# Mutating a minibinder against head stabilization/decoration protein

The target is head stabilization/decoration protein.

Target sequence: MSYTDISNVYLYGNSEHKNYPVDVVDVVVTADTKIGDILNASGVLIAAADEANATFILIDERVTVDGGLAAGTHKLKVLARDCGVGESYIQVAAGADLAAAKTALEALGFKFESQLSA

Starting binder sequence: SKEVKELFKKVSPGFSSEENLRRFSQDLDLVADGVRNSKKPLTKKKIERLIIVLVFGFYGKKPSKKDVQLVYDYIMKELN

The predicted pose of the binder on its target:
């Protein structure tokens, strides 16, 4: 569990007012689920051909704490709107087009920021 | 509940509003769910980190140790 994982993904937003960017939604958790996963509206990791349906970014540390959550559907925190996101720590499923998923999220008010690689 | 509302006022995670109170109440339930449903028993330190992240982490304010302890005590009371 680490604060740094969330802070690498969630860079900014107006969390105290109308622009609060976080929702709690049903997410389909697997052994590979991690912070930064781009999800469709059903809480499923974006796979190939699903990129236009990108809706959420997973930010709930319960998926990583001491063996995480059992596989299945859990109510987890996601970014859902109007926020700044570090582009180096987000992902889609293998074979999916990350840039297309980012484009879909930009229509929801996400802004992706470049971070210098270490 | 009235206890949750009083806790929200004490720890003041964000702007006082009905919407933020509902989010706070939901966030407490998420931490409690994490404690109940974790594959391994969570230590106090790990529960405190879940509180920091899930209850306070999206309001842009770092909570005091006292605020984290107040939330911890509430959650542990609800679990027992």

All structures and binding effects here are computed predictions, not experimental measurements.

## Round 1: R23M

What happens when Arg23, in the binder's helix 2, becomes an uncharged methionine?

Prediction: Binding is expected to stay about the same. The side chain trades packing against target Tyr20 for target Asn19, and binder Phe58 also shifts toward Asn19. Gains and losses may cancel, and the parent sequence is kept.

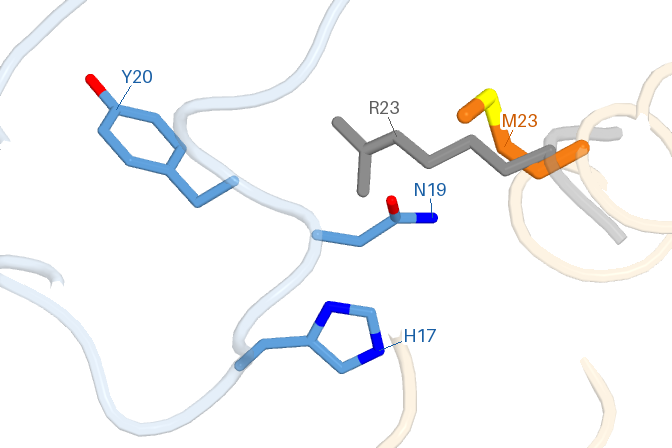
R23M near target His17, Asn19 and Tyr20, with the old side chain gray, the new one orange and target residues blue. In every panel, a dashed line is a polar contact in that particular model; some don't hold up in repeat predictions, and the text doesn't count them.

## Round 2: N20E

Does a negative charge in place of Asn20, earlier in helix 2, matter?

Prediction: N20E is expected to help, and it joins the parent sequence. Neither side chain holds a steady target contact, so direct contacts don't explain the gain. Elsewhere, binder Arg23 and Asn37 gain hydrogen bonds to the backbones of target Val22 and Ala70, respectively.

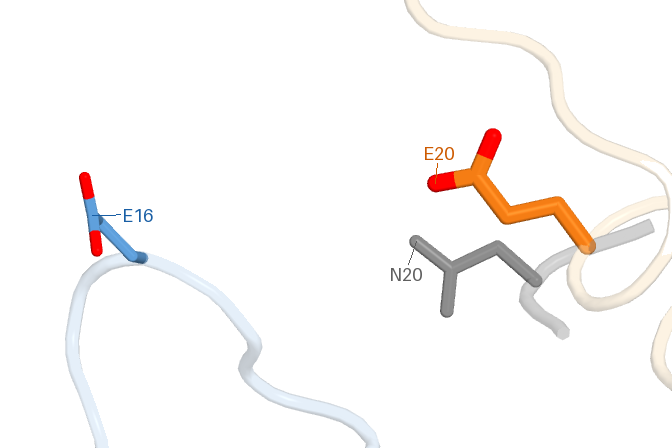
N20E, shown with target Glu16.

## Round 3: D27Q

Can neutral glutamine stand in for Asp27 in helix 2?

Prediction: The variant is predicted to bind much more weakly and is dropped. Asp27 forms a salt bridge with target Lys77, which glutamine cannot reproduce. That is a likely cause, though the variant has no reliable bound structure to inspect.

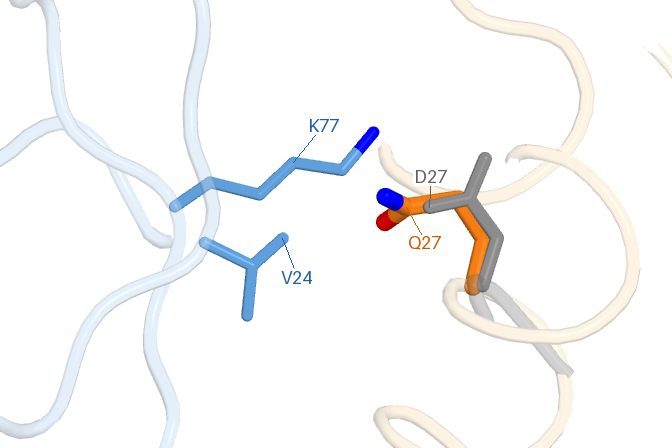
D27Q laid onto the parent's pose, with target Val24 and Lys77.

## Round 4: D27Q and S38N

What if D27Q comes with asparagine at the binder's loop residue Ser38?

Prediction: This pair is expected to hurt greatly, so neither is kept. Ser38 only grazes the target loop around Val65, and the variant cannot be placed with confidence. Since D27Q is so damaging alone, we learn little about S38N.

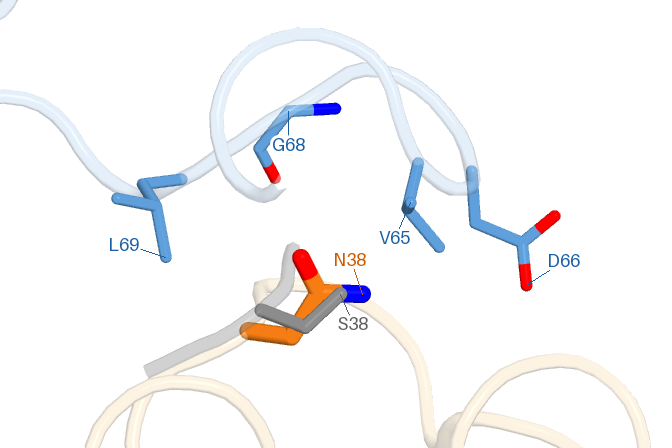
S38N laid onto the parent's pose, with target Val65, Asp66, Gly68 and Leu69.

## Round 5: Q26E and S38I

Suppose Ser38 becomes isoleucine instead, while Gln26 in helix 2 becomes glutamate?

Prediction: The design is predicted to bind more tightly, and both mutations carry forward. Binder position 26 rests against target Val24 either way. Where serine made only glancing contact, Ile38 nestles against target Arg62, Val65, Asp66, Gly68 and Leu69. Its branched, nonpolar bulk plausibly fills spare room, but neither mutation is tested alone.

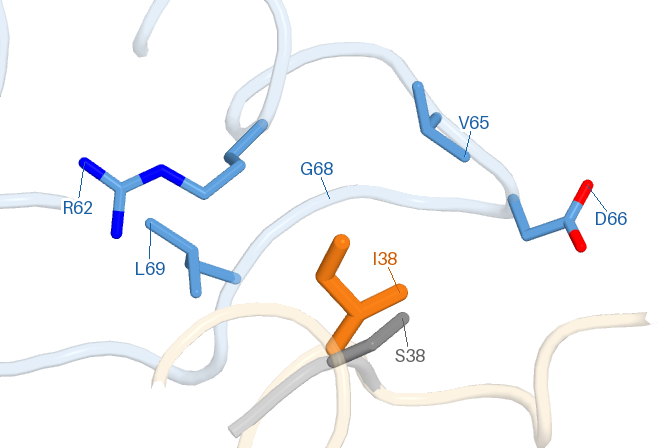
S38I with target Arg62, Val65, Asp66, Gly68 and Leu69.

## Round 6: F15L and D33G

How does the binder respond to leucine at loop residue Phe15 and glycine at Asp33 in helix 2?

Prediction: It is predicted to bind far more weakly, and the parent sequence stands. Binder position 15 has no stable target contact before or after. Gly33 loses aspartate's salt bridge to target Arg62 and hydrogen bond to target His74, and may also loosen the helix. D33G is the likelier cause, though it is not isolated.

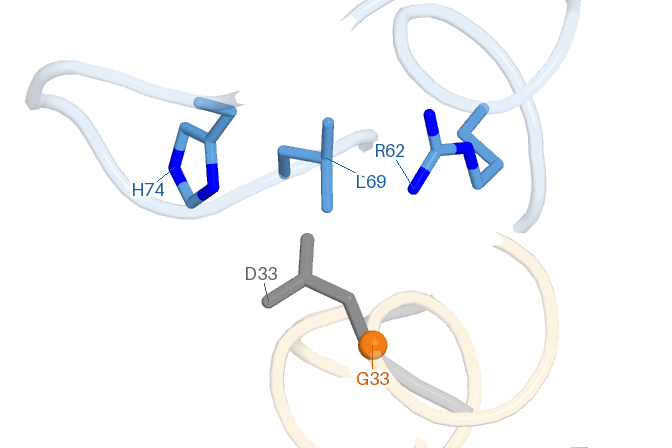
D33G with target Arg62, Leu69 and His74.

## Round 7: L54Q

Does Leu54, in the binder's helix 3, need to be hydrophobic?

Prediction: L54Q is expected to make little difference and is not adopted. Packing against target Arg62 gives way to a hydrogen bond with target Asp60, perhaps an even trade. The backbone hydrogen bond to target Lys77 survives.

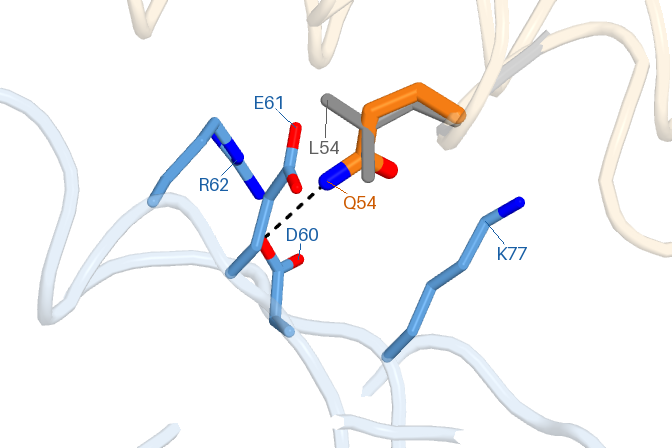
L54Q with target Asp60, Glu61, Arg62 and Lys77.

## Round 8: N37F and F58W

What does added aromatic bulk do at Asn37 in helix 2 and Phe58 in the loop after helix 3?

Prediction: Together the mutations are expected to hurt badly and are discarded. Phe37 loses asparagine's backbone hydrogen bond with target Ala70 and its contact with His74. Phe58 lies against target Tyr10, Asn19, Val22, Ile59 and Lys77, of which tryptophan keeps only Lys77. Either replacement may be too large.

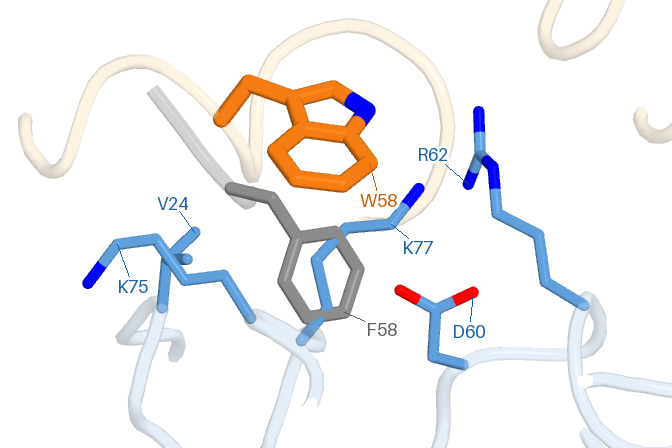
F58W, with the parent binder laid onto the new pose, near target Val24, Asp60, Arg62, Lys75 and Lys77.

## Round 9: E26I and F58A

And if binder Phe58 shrinks to alanine while Glu26 becomes isoleucine?

Prediction: This variant is predicted to bind more weakly and is set aside. Ala58 merely brushes target Tyr10 and Val22, and Ile26 scarcely reaches target Val24. Lost packing at either site could be responsible.

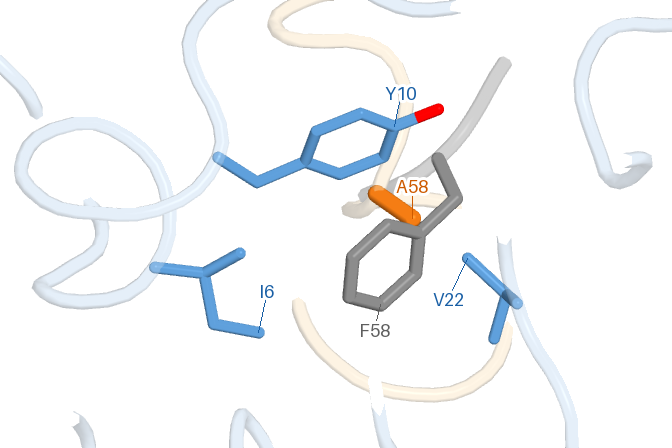
F58A, with the parent binder laid onto the new pose, near target Ile6, Tyr10 and Val22.

## Round 10: K46R

Is arginine any different from Lys46 in helix 3?

Prediction: Binding is expected to be essentially unchanged, so lysine stays. Both residues lie against target Asp66 and form a salt bridge with it, suggesting that either positive group serves. New hydrogen bonds from binder Phe58 and Tyr59 to target Asn19 bring no evident benefit.

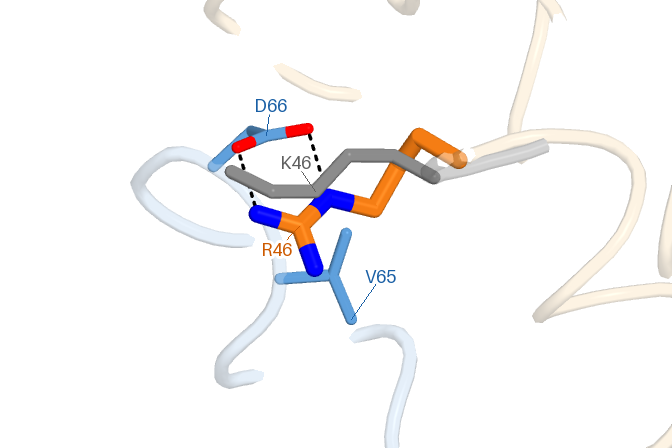
K46R with target Val65 and Asp66.

## Round 11: G34D

What follows when Gly34 in helix 2 acquires an aspartate side chain?

Prediction: G34D is expected to hurt severely and is rejected. Glycine lightly touches target Arg62 and Leu69. An acid near arginine might seem attractive, but there may be no room for it. With no dependable pose for the variant, crowding remains an inference.

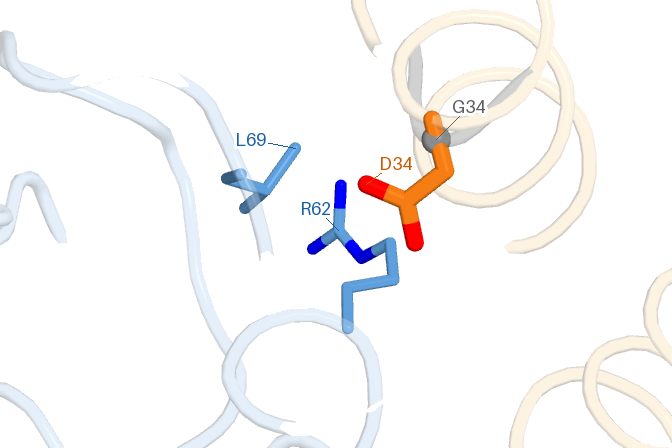
G34D laid onto the parent's pose, with target Arg62 and Leu69.

## Round 12: K46I

Could nonpolar isoleucine do the job of binder Lys46?

Prediction: With K46I, the design is predicted to bind more weakly, and lysine is retained. The salt bridge to target Asp66 disappears, leaving only faint contact with that residue and Val65. Taken with K46R, this suggests that a long, positive side chain suits the site.

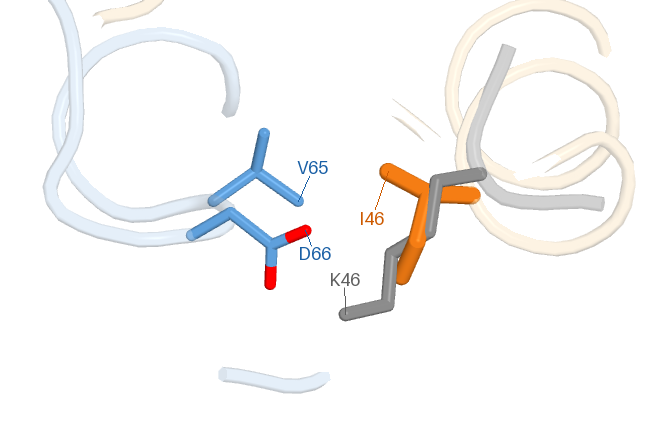
K46I with target Val65 and Asp66.

## Round 13: F58N

How does a small, polar asparagine fare in place of binder Phe58?

Prediction: The mutation is expected to hurt and goes no further. Asn58 still meets target Asn19 but gives up Tyr10, Val22, Ile59 and Lys77. A short amide probably cannot cover this largely nonpolar patch as a phenyl ring does.

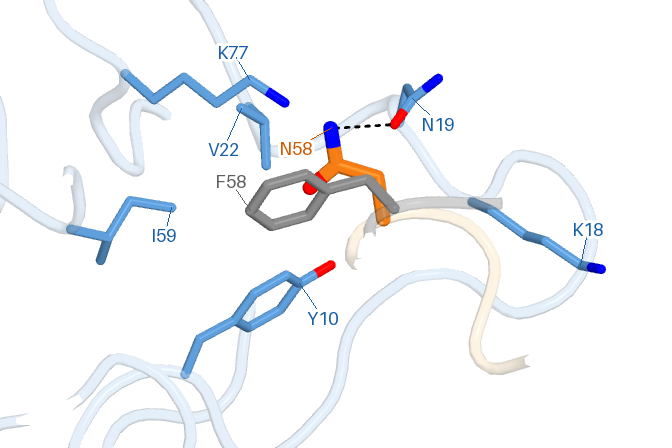
F58N with target Tyr10, Lys18, Asn19, Val22, Ile59 and Lys77.

## Round 14: L30A and P41V

What about trimming Leu30 in helix 2 to alanine and changing the binder's loop residue Pro41 to valine?

Prediction: The variant is predicted to bind much more weakly, and both mutations are dropped. No trustworthy complex emerges. In the parent, Leu30 sits among target Val24, Arg62, Lys75 and Lys77, whereas Pro41 only skims target Asp66. Losing leucine's packing seems the stronger explanation, although replacing proline could also alter the loop.

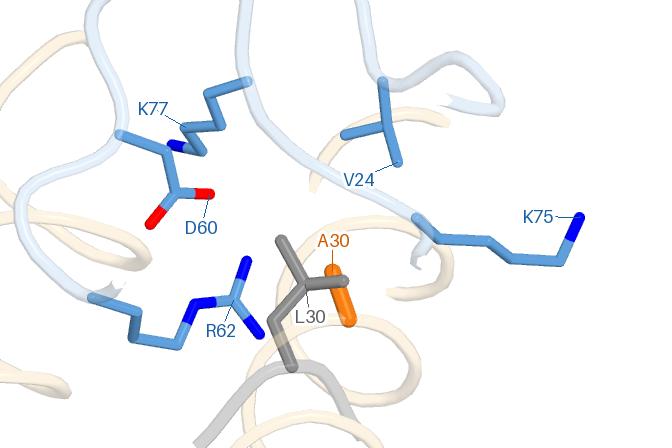
L30A laid onto the parent's pose, with target Val24, Asp60, Arg62, Lys75 and Lys77.

## Round 15: G60D

What does aspartate do in place of Gly60, in the binder loop after helix 3?

Prediction: The design is predicted to bind much more tightly and becomes the parent sequence. Glycine has no lasting target contact, while Asp60 just reaches target Lys18, so charge attraction may contribute. Binder Glu20, Phe58 and Tyr59 also gain hydrogen bonds to target Asn19. Those from Phe58 and Tyr59 appear without benefit in K46R, so the contacts explain the gain only partly.

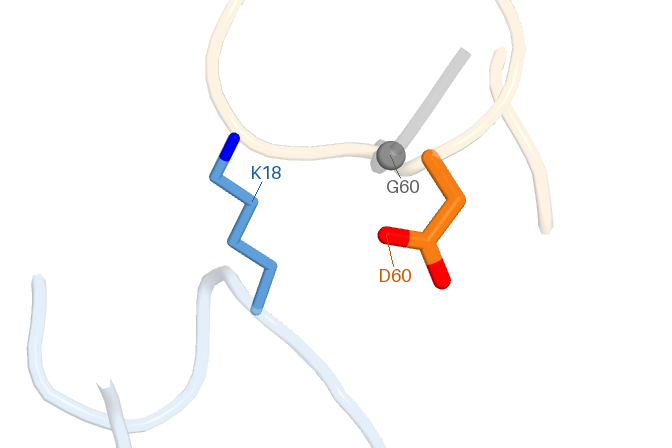
G60D with target Lys18.

## Round 16: F58Q

Would glutamine, a little longer than asparagine, suit binder position 58?

Prediction: F58Q is expected to hurt greatly, and phenylalanine stays. Gln58 lies against target Lys18 and Asn19, abandoning Ile6, Tyr10, Val22, Ile59 and Lys77. The newly gained hydrogen bonds to Asn19 also vanish, so the ring may both cover the patch and position its own loop.

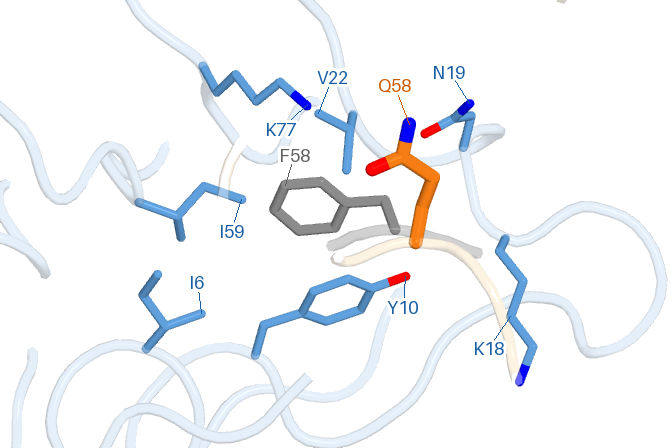
F58Q with target Ile6, Tyr10, Lys18, Asn19, Val22, Ile59 and Lys77.

## Round 17: N37E

What happens when Asn37 in helix 2 becomes glutamate?

Prediction: The variant is predicted to bind far more weakly and is not kept. Glu37 hydrogen-bonds to target His74, but the backbone bond with target Ala70 is lost. Binder Asp33 also loses its links to target Arg62 and His74. Acids one helical turn apart may repel each other or compete for the histidine.

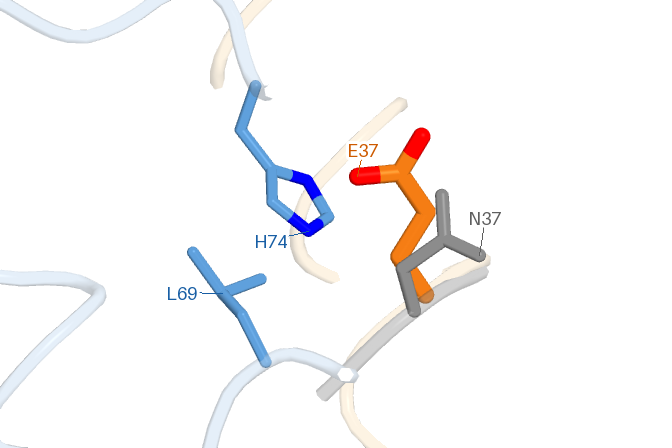
N37E with target Leu69 and His74.

## What this target wants from a binder

The best design carries N20E, Q26E, S38I and G60D, and is predicted to bind much more tightly than the starting binder.

Final binder sequence: SKEVKELFKKVSPGFSSEEELRRFSEDLDLVADGVRNIKKPLTKKKIERLIIVLVFGFYDKKPSKKDVQLVYDYIMKELN

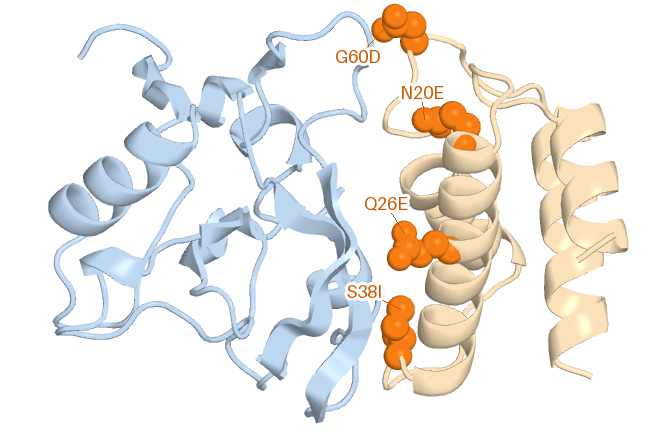
The whole final complex, with the target pale blue, the binder pale orange and side chains that differ from the start as orange spheres.

Along the binder's helix 2, the predictions favor acids flanking a hydrophobic side chain: Asp27 pairs with target Lys77, Asp33 pairs with target Arg62, and Leu30 packs between them. The evidence for Leu30 and Asp33 comes from paired mutations. Further along, the binder does best keeping tiny Gly34 and neutral Asn37.

Against the target loop around Asp66, the predictions favor lysine or arginine at binder position 46 and probably nonpolar bulk at 38, although Ile38 shares its credit with Glu26. Binder position 58 prefers phenylalanine to every replacement tried. Acids at binder positions 20 and 60, near target Asn19 and Lys18, are expected to help despite little direct contact, while positions 23 and 54 tolerate methionine and glutamine, respectively.

The predictions argue against breaking the binder's salt bridges at 27, 33 and 46, shrinking Leu30, replacing Phe58, or adding acids at 34 and 37.